A tyrosine on a helix, with an arginine and a lysine for neighbors, marks this binding site on the SPOC domain of mouse putative RNA-binding protein 15B. Our binder is a three-helix miniprotein of 91 residues.

Target: LSEYAQTLQLGWNGLLVLKNSCFPTSMHILEGDQGVISGLLKDHPSGSKLTQLKIAQRLRLDQPKLDEVTRRIKQGSPNGYAVLLAIQSTPSGPGAEGMPVVEPGLQRRLLRNLVSYLKQKQAAGVISLPVGGSKGRDNTGMLYAFPPCDFSQQYLQSALRTLGKLEEEHMVIVIVRDT

Starting design: MSLDEERFIDELIENFYKKYKKKSSKLLNKMDSLINKLGDDYWYIEWDGQFNMEEKIIEDRKNGKTGSSEEYFKILEKAIDELEKKLKEAQ

Predicted complex (target, then binder):
Amino acid sequence: LSEYAQTLQLGWNGLLVLKNSCFPTSMHILEGDQGVISGLLKDHPSGSKLTQLKIAQRLRLDQPKLDEVTRRIKQGSPNGYAVLLAIQSTPSGPGAEGMPVVEPGLQRRLLRNLVSYLKQKQAAGVISLPVGGSKGRDNTGMLYAFPPCDFSQQYLQSALRTLGKLEEEHMVIVIVRDT
Amino acid sequence: MSLDEERFIDELIENFYKKYKKKSSKLLNKMDSLINKLGDDYWYIEWDGQFNMEEKIIEDRKNGKTGSSEEYFKILEKAIDELEKKLKEAQ
């Protein structure tokens, strides 16, 4: 899967954060608009790229919730959403360059630990964008971090045809801009 | 749930931790200490404890009420009790 990710454009790299844990991650564009990624994944006051994406909530993966995500994607198509493949960032892997330093107080963990947790809870991670609040801003949206599941697999059909199976733990990231 | 509701929820939880910074930090540091003794396989108990407390705060707000901080922190204390029990079983 890491080799397949190298054929995709890098959309973002940095630390996914859940509570006091952080997960070095690279995110490679599967479909959608790159401007959504660069526009929503930055600190708007400074204009700098976000180095951390903090998962604030768990969203249970029931059909009404998935239908709502689908509705937001359709309403934002074609320029208001993006879908990315997230994989573990390693020193020799794709997206290793420009990885931020882990702050004191955060525990560095492998992405598979986050994946296993979300699988067990049958949940996706949720992040409101931009980070730090949306007051007075008109470029806002949501990030959904899906573990492997039937919903997220729909975005990985080309990878499955190429590889036959998806052996590495991964996530599918959906970013939608507010309309 | 609308996007505006999700943002309001994030602010609600952030404000709770800010208001009760001393007690929340004390309980979270205690959980961290217990997990350091137990090992990495037990971090999910802390993640669950925090999310369970936060989701209770959110549920109460959606039902038009605000529980006491004492009730909310009992949820974290249950996670601590679970960690302490696991530590005794491992020794």
């Amino acid at each position: 899967l890491s080799e397949y990710a190298q054929t995709l454009q890098l959309g973002w790299n940095g630390l996914l954060v859940l509570k006091n844990s952080c997960f070095p991650t690279s995110m490679h564009i599967l479909e959608g608009d790159q401007g959504v990624i660069s526009g929503l994944l930055k600190d708007h006051p400074s204009g700098s790229k976000l180095t951390q994406l903090k998962i604030a909530q768990r969203l249970r993966l029931d059909q009404p919730k998935l239908d709502e995500v689908t509705r937001r994607i359709k309403q934002g198509s074609p320029n208001g959403y993006a879908v990315l493949l997230a994989i573990q960032s390693t020193p020799s892997g794709p997206g290793a360059e420009g990885m931020p330093v882990v702050e004191p107080g955060l525990q560095r963990r492998l992405l598979r630990n986050l994946v296993s947790y979300l699988k067990q809870k049958q949940a996706a991670g949720v992040i409101s964008l931009p980070v730090g609040g949306s007051k007075g801003r008109d470029n806002t949206g949501m990030l959904y971090a899906f573990p492997p599941c039937d919903f997220s697999q729909q975005y990985l059909q080309s990878a499955l045809r190429t590889l036959g199976k998806l052996e590495e733990e991964h996530m599918v990231i959906v970013i939608v801009r507010d309309t | 749930m609308s996007l505006d509701e999700e943002r309001f929820i994030d602010e609600l939880i952030e404000n709770f931790y800010k208001k009760y910074k001393k007690k929340s930090s004390k309980l979270l540091n205690k959980m961290d200490s217990l997990i350091n003794k137990l090992g990495d396989d037990y971090w999910y108990i802390e993640w669950d404890g925090q999310f369970n407390m936060e989701e209770k705060i959110i549920e109460d707000r959606k039902n038009g009420k605000t529980g006491s901080s004492e009730e909310y922190f009992k949820i974290l204390e249950k996670a601590i009790d679970e960690l302490e029990k696991k530590l005794k079983e491992a020794q």

All structures and outcomes here are computed rather than measured, so they may be mistaken.

Binder helix 3 lays Y44, W47 and F51 against that tyrosine, Y117, and points acids at target K19, R58, R109 and K121. Helix 1 lies by target Q57, S128 and M142, while helix 2 reaches target N20. Mutations always refer to the binder, and each variant is compared with the working design, the best so far.

Problem: Can I order E6F+I9Y+L28Y without worrying about losing binding?

Solution: Yes, predicted binding holds about steady. On helix 1, F6 spreads beyond target M142 onto Q57 and V126 through S128, while Y9 only grazes target Q57. On helix 2, Y28 meets target K19, but binder W47, F51 and E54 all lose that lysine. Gains and losses may cancel, and the working design stays unchanged.

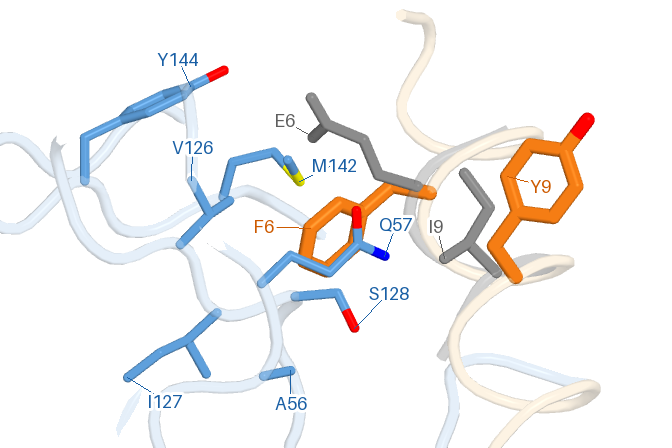
E6F+I9Y near target Q57, V126 and M142, with old side chains gray, new ones orange and target residues blue. Only one of the repeated predictions is pictured each time, with dashes for its possible hydrogen bonds; the text follows the consensus of the predictions, so the two can differ.

Problem: Is L3I+L28Y+I35V a help, a hindrance, or neither?

Solution: A predicted hindrance, so it is dropped. On helix 1, I3 keeps target M142 and D178 and adds G141. On helix 2, Y28 skims the target and position 35 still has no lasting contact. Binder W47 loses target S21, but no single mutation can be blamed.

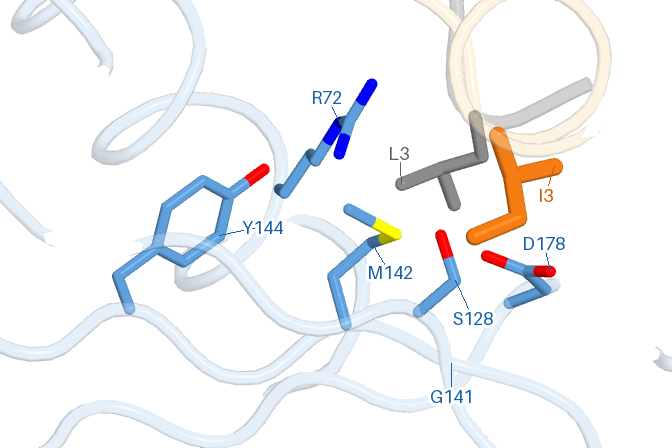
L3I beside target G141, M142 and D178.

Problem: True or false: D10Y+W43T makes a weaker binder.

Solution: False; predicted binding barely shifts, and neither mutation is kept. On helix 1, Y10 trades hydrogen bonds with target Q57 and S128 for packing against A56. On helix 3, T43 loses target N20 but stays against R109 and adds a hydrogen bond there, perhaps an even exchange.

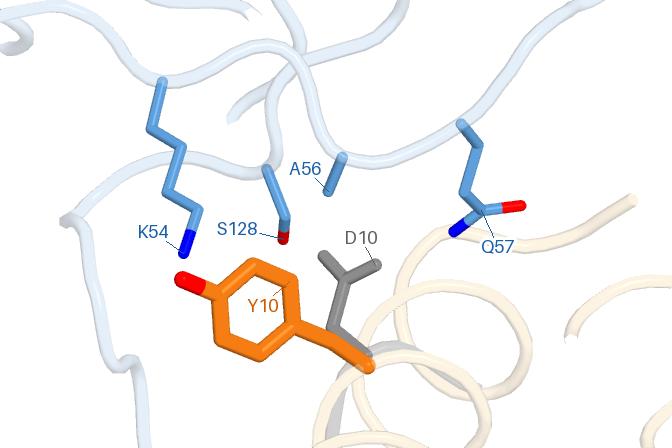
D10Y near target A56, Q57 and S128.

Problem: Does L3S+E6L+W47F impair binding?

Solution: Probably, according to the prediction, so it is set aside. S3 hydrogen-bonds to target D178, and L6 covers more surface than glutamate does. However, F47 no longer reaches target F23, and the smaller ring may cost more than helix 1 gains.

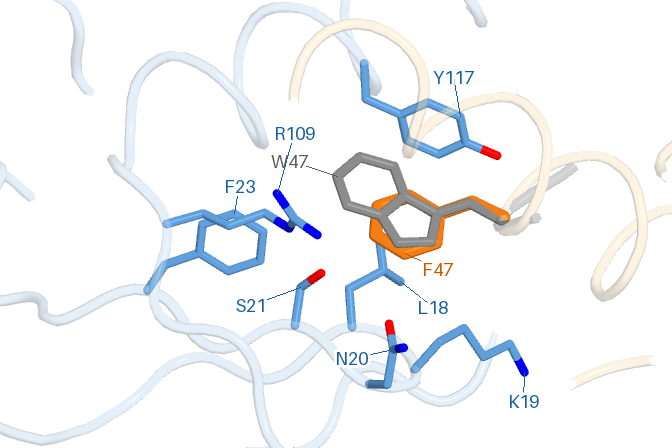
W47F among target L18, S21, F23 and Y117.

Problem: Can I order W43D without risking binding?

Solution: No, predicted binding probably drops, and W43 stays. The tryptophan rests against target N20 and R109, whereas the aspartate pairs with target R58 in a different binding orientation. Another acid on helix 3 may encourage a competing arrangement on this basic surface.

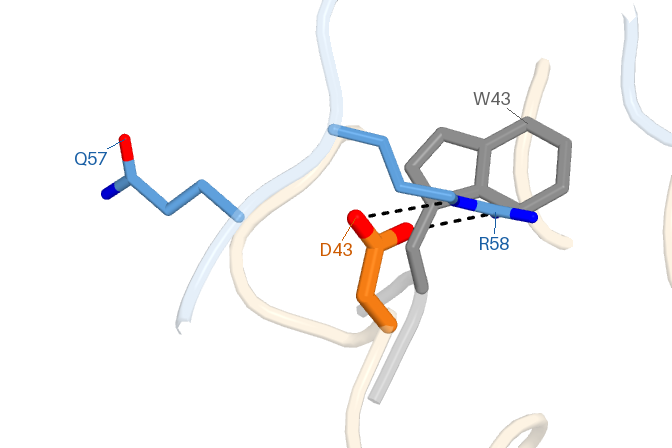
W43D near target Q57 and R58, with the old binder overlaid on the new pose.

Problem: What is the verdict on E6F+D10H: help, hindrance, or neither?

Solution: A hindrance to modelled binding, so it is rejected. F6 again adds packing, but H10 loses the hydrogen bonds to target Q57 and S128 and finds no stable partner. Binder D32 and N52 also lose hydrogen bonds, to target N20 and R58 respectively. These polar losses plausibly outweigh the ring.

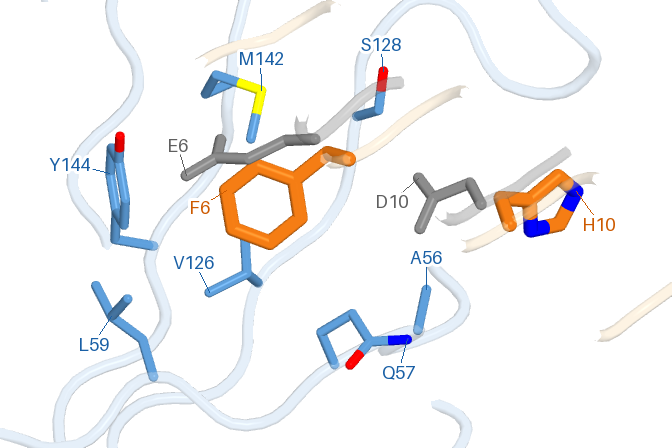
E6F+D10H near target Q57, V126, S128 and M142.

Problem: True or false: Q50Y+E55D weakens binding.

Solution: True, it is predicted to weaken, and neither helix 3 mutation is kept. Y50 still touches target K19, and D55 still pairs with target R58. The cost seems to fall on neighbors: binder W47 and F51 lose that lysine, and D48 loses its salt bridge to that arginine.

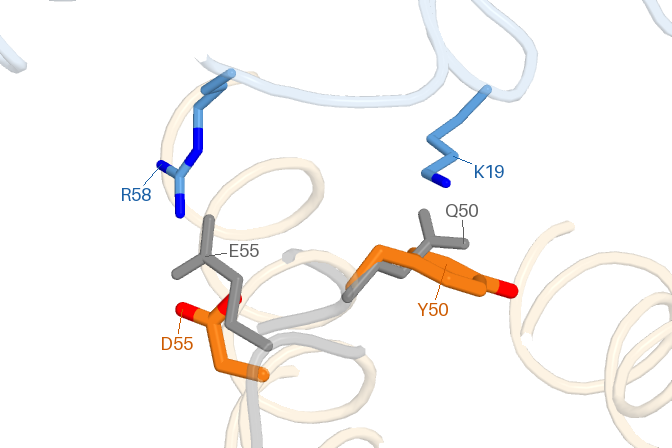
Q50Y+E55D beside target K19 and R58.

Problem: Does L3E+R7Y+D40Q impair binding?

Solution: Yes, computed binding suffers, so the working design stands. On helix 1, Y7 packs more widely than arginine, but E3 leaves target M142 and puts a negative charge beside target D178. On helix 3, Q40 replaces the salt bridge to target R109 with hydrogen bonds. Poorer charge matching is a plausible cause.

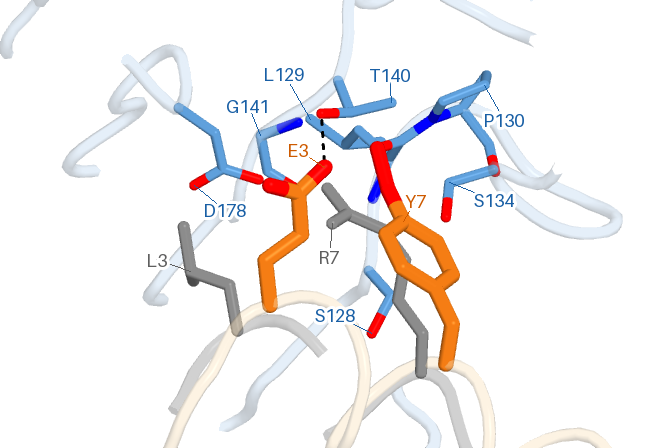
R7Y+L3E near target L129, T140 and D178.

Problem: Can I order L3A+E55Q and expect to keep binding?

Solution: No, predicted binding falls sharply, and the variant is discarded. The binder sits differently, with A3 at target P91 instead of M142 and D178, and Q55 at target Q107 instead of R58. Trimming a hydrophobic side chain while neutralizing an acid may loosen two anchors at once.

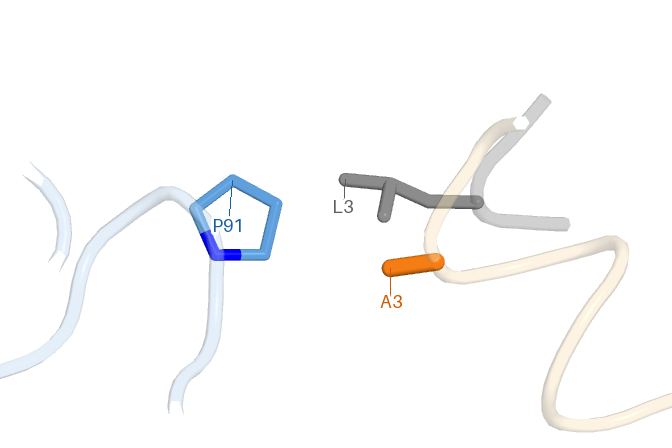
L3A near target P91, with the old binder overlaid on the new pose.

Problem: Is E55D alone a help, a hindrance, or neither?

Solution: A predicted hindrance, so glutamate stays. The salt bridge to target R58 survives, but binder N52 loses its hydrogen bond to that arginine. Aspartate is one carbon shorter, which suggests that reach matters here as well as charge.

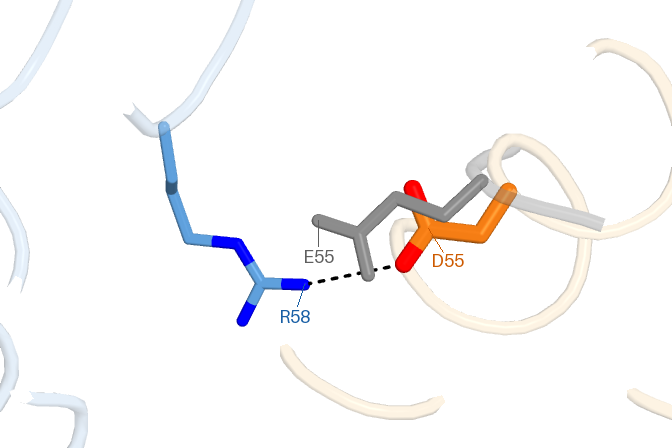
E55D beside target R58.

Problem: True or false: D48V makes a weaker binder.

Solution: True, it is predicted to be far weaker and is rejected. On helix 3, D48 forms salt bridges with target R58 and K121 and hydrogen-bonds to Y117. A valine side chain can do none of this, which likely explains why the binder can no longer be placed reliably.

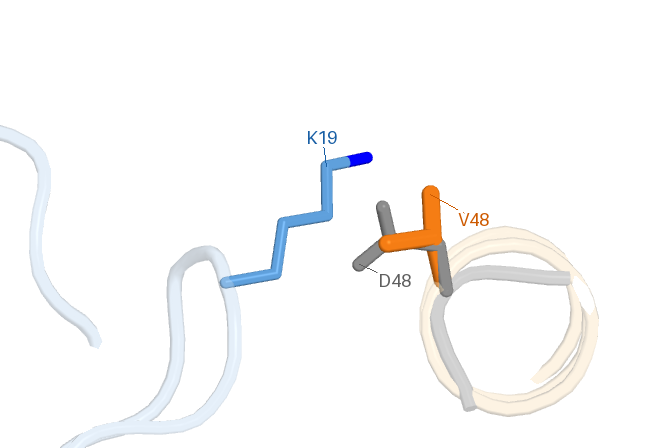
D48V near target K19, with the old binder overlaid on the new pose.

Problem: Does E46L+W47F impair binding?

Solution: Yes, modelled binding is severely impaired, and neither mutation is kept. On helix 3, L46 settles against target N20, which glutamate only brushes. F47 again misses target F23, and binder N52 loses target R58. Both F47 variants point toward a preference for tryptophan, though neither isolates it.

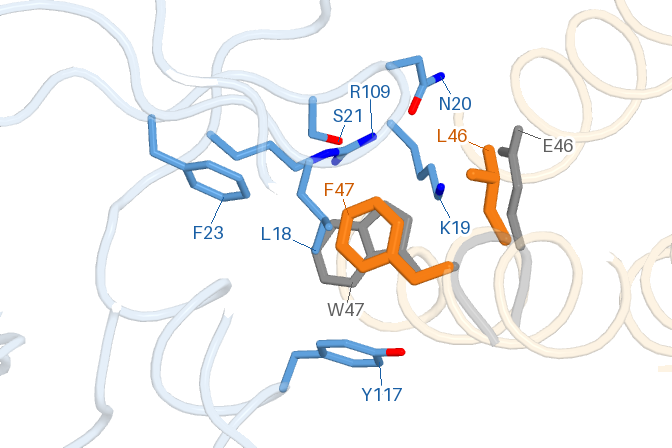
E46L+W47F near target N20, F23 and Y117.

Problem: Can I order E6F+I9Y+I35V without worrying about binding?

Solution: Yes, binding is expected to improve, and this becomes the working design. F6 keeps target M142, adds packing against Q57 and V126, and makes a backbone hydrogen bond with Q57. Y9 hardly touches the target, and V35 has no lasting contact. Unlike in E6F+I9Y+L28Y, the contacts with target K19 survive, which may let the added packing pay off.

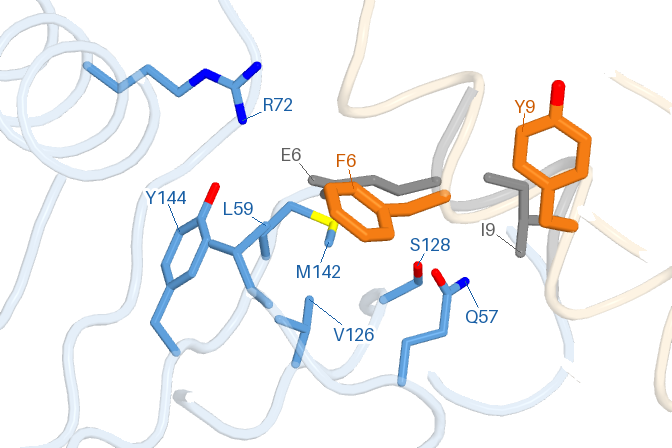
E6F+I9Y near target Q57, V126 and M142.

Problem: What is your verdict on L28Y+W43A: help, hindrance, or neither?

Solution: A predicted help, and both mutations are carried forward. Y28 now brushes target N20, while little A43 still touches target R109. Binder D41 gains a salt bridge to target R112 and a hydrogen bond to N113. Removing the bulky ring may let this end of helix 3 settle closer, though the two mutations' effects cannot be separated.

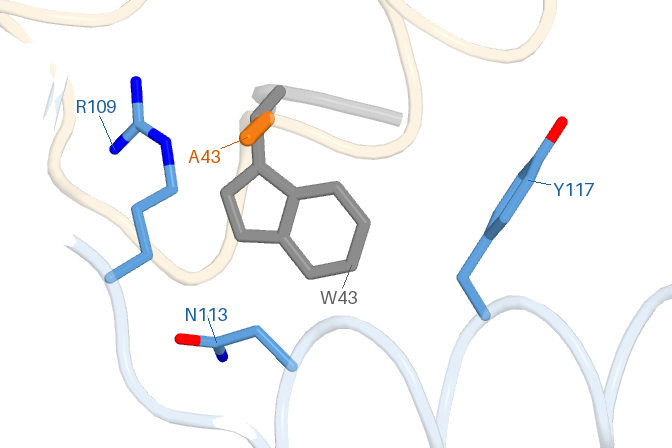
W43A near target R109, N113 and Y117.

Problem: True or false: L3I+D4E+Q50G weakens binding.

Solution: False, predicted binding strengthens slightly, and all three join the working design. I3 keeps target M142 and D178 while exchanging S128 and T140 for R72. Position 4 remains without a steady partner, and G50 nearly lets go of target K19. The benefit may be indirect, since binder R7 gains a salt bridge to target D178 and hydrogen bonds to S128 and the G141 backbone.

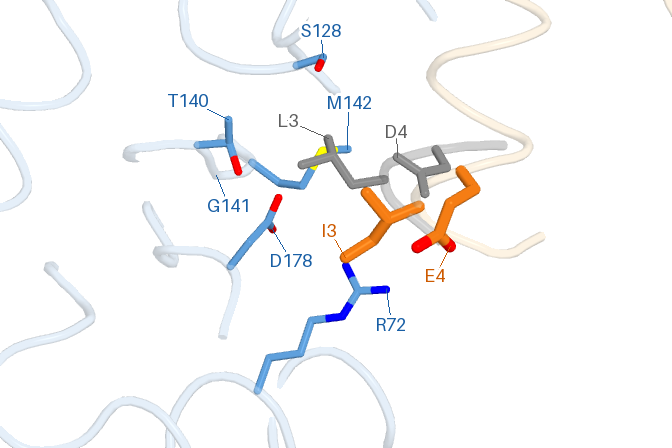
L3I+D4E near target R72, M142 and D178.

Problem: Does D10Q impair binding?

Solution: No, it slightly improves computed binding and is kept. D10 hydrogen-bonds to target Q57, whereas Q10 lies against target A56 and S128 and hydrogen-bonds to the S128 backbone. The longer, neutral amide can donate a hydrogen bond as well as accept one, which may suit this strand.

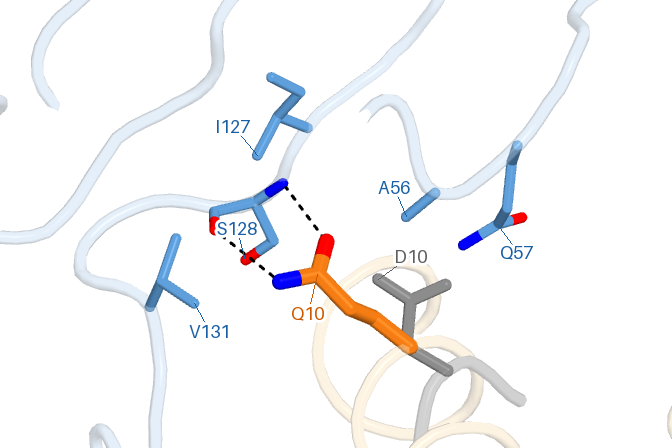
D10Q near target A56, Q57 and S128.

The best design overall carries L3I+D4E+E6F+I9Y+D10Q+L28Y+I35V+W43A+Q50G. It is predicted to bind far better than the start, with a confidently modelled interface.

Final design: MSIEEFRFYQELIENFYKKYKKKSSKLYNKMDSLVNKLGDDYAYIEWDGGFNMEEKIIEDRKNGKTGSSEEYFKILEKAIDELEKKLKEAQ

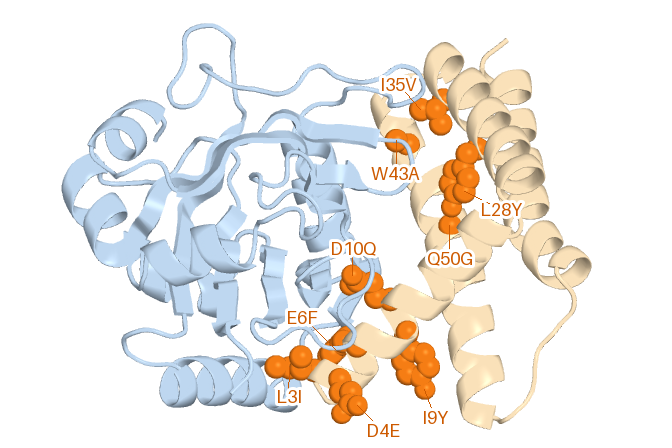
The whole final complex, with the target pale blue, the binder pale orange and side chains that differ from the start as orange spheres.

For this target, the predictions favor an aromatic center edged with acids. On helix 3, that means W47 and F51 against target L18, K19 and Y117, with the tryptophan reaching F23. Around them, D48 pairs with target R58 and K121, full-length E55 with target R58, E54 with target K19, and D40 with target R109. Position 43 can be small.

On helix 1, they favor hydrophobic residues at positions 3 and 6 over target M142, and glutamine at 10 beside target S128. They argue against valine at 48, a shorter acid at 55 and probably an acid at 43. With less certainty, because the mutations come in groups, they also discourage a smaller ring at 47, a neutral residue at 55 and an acid facing target D178.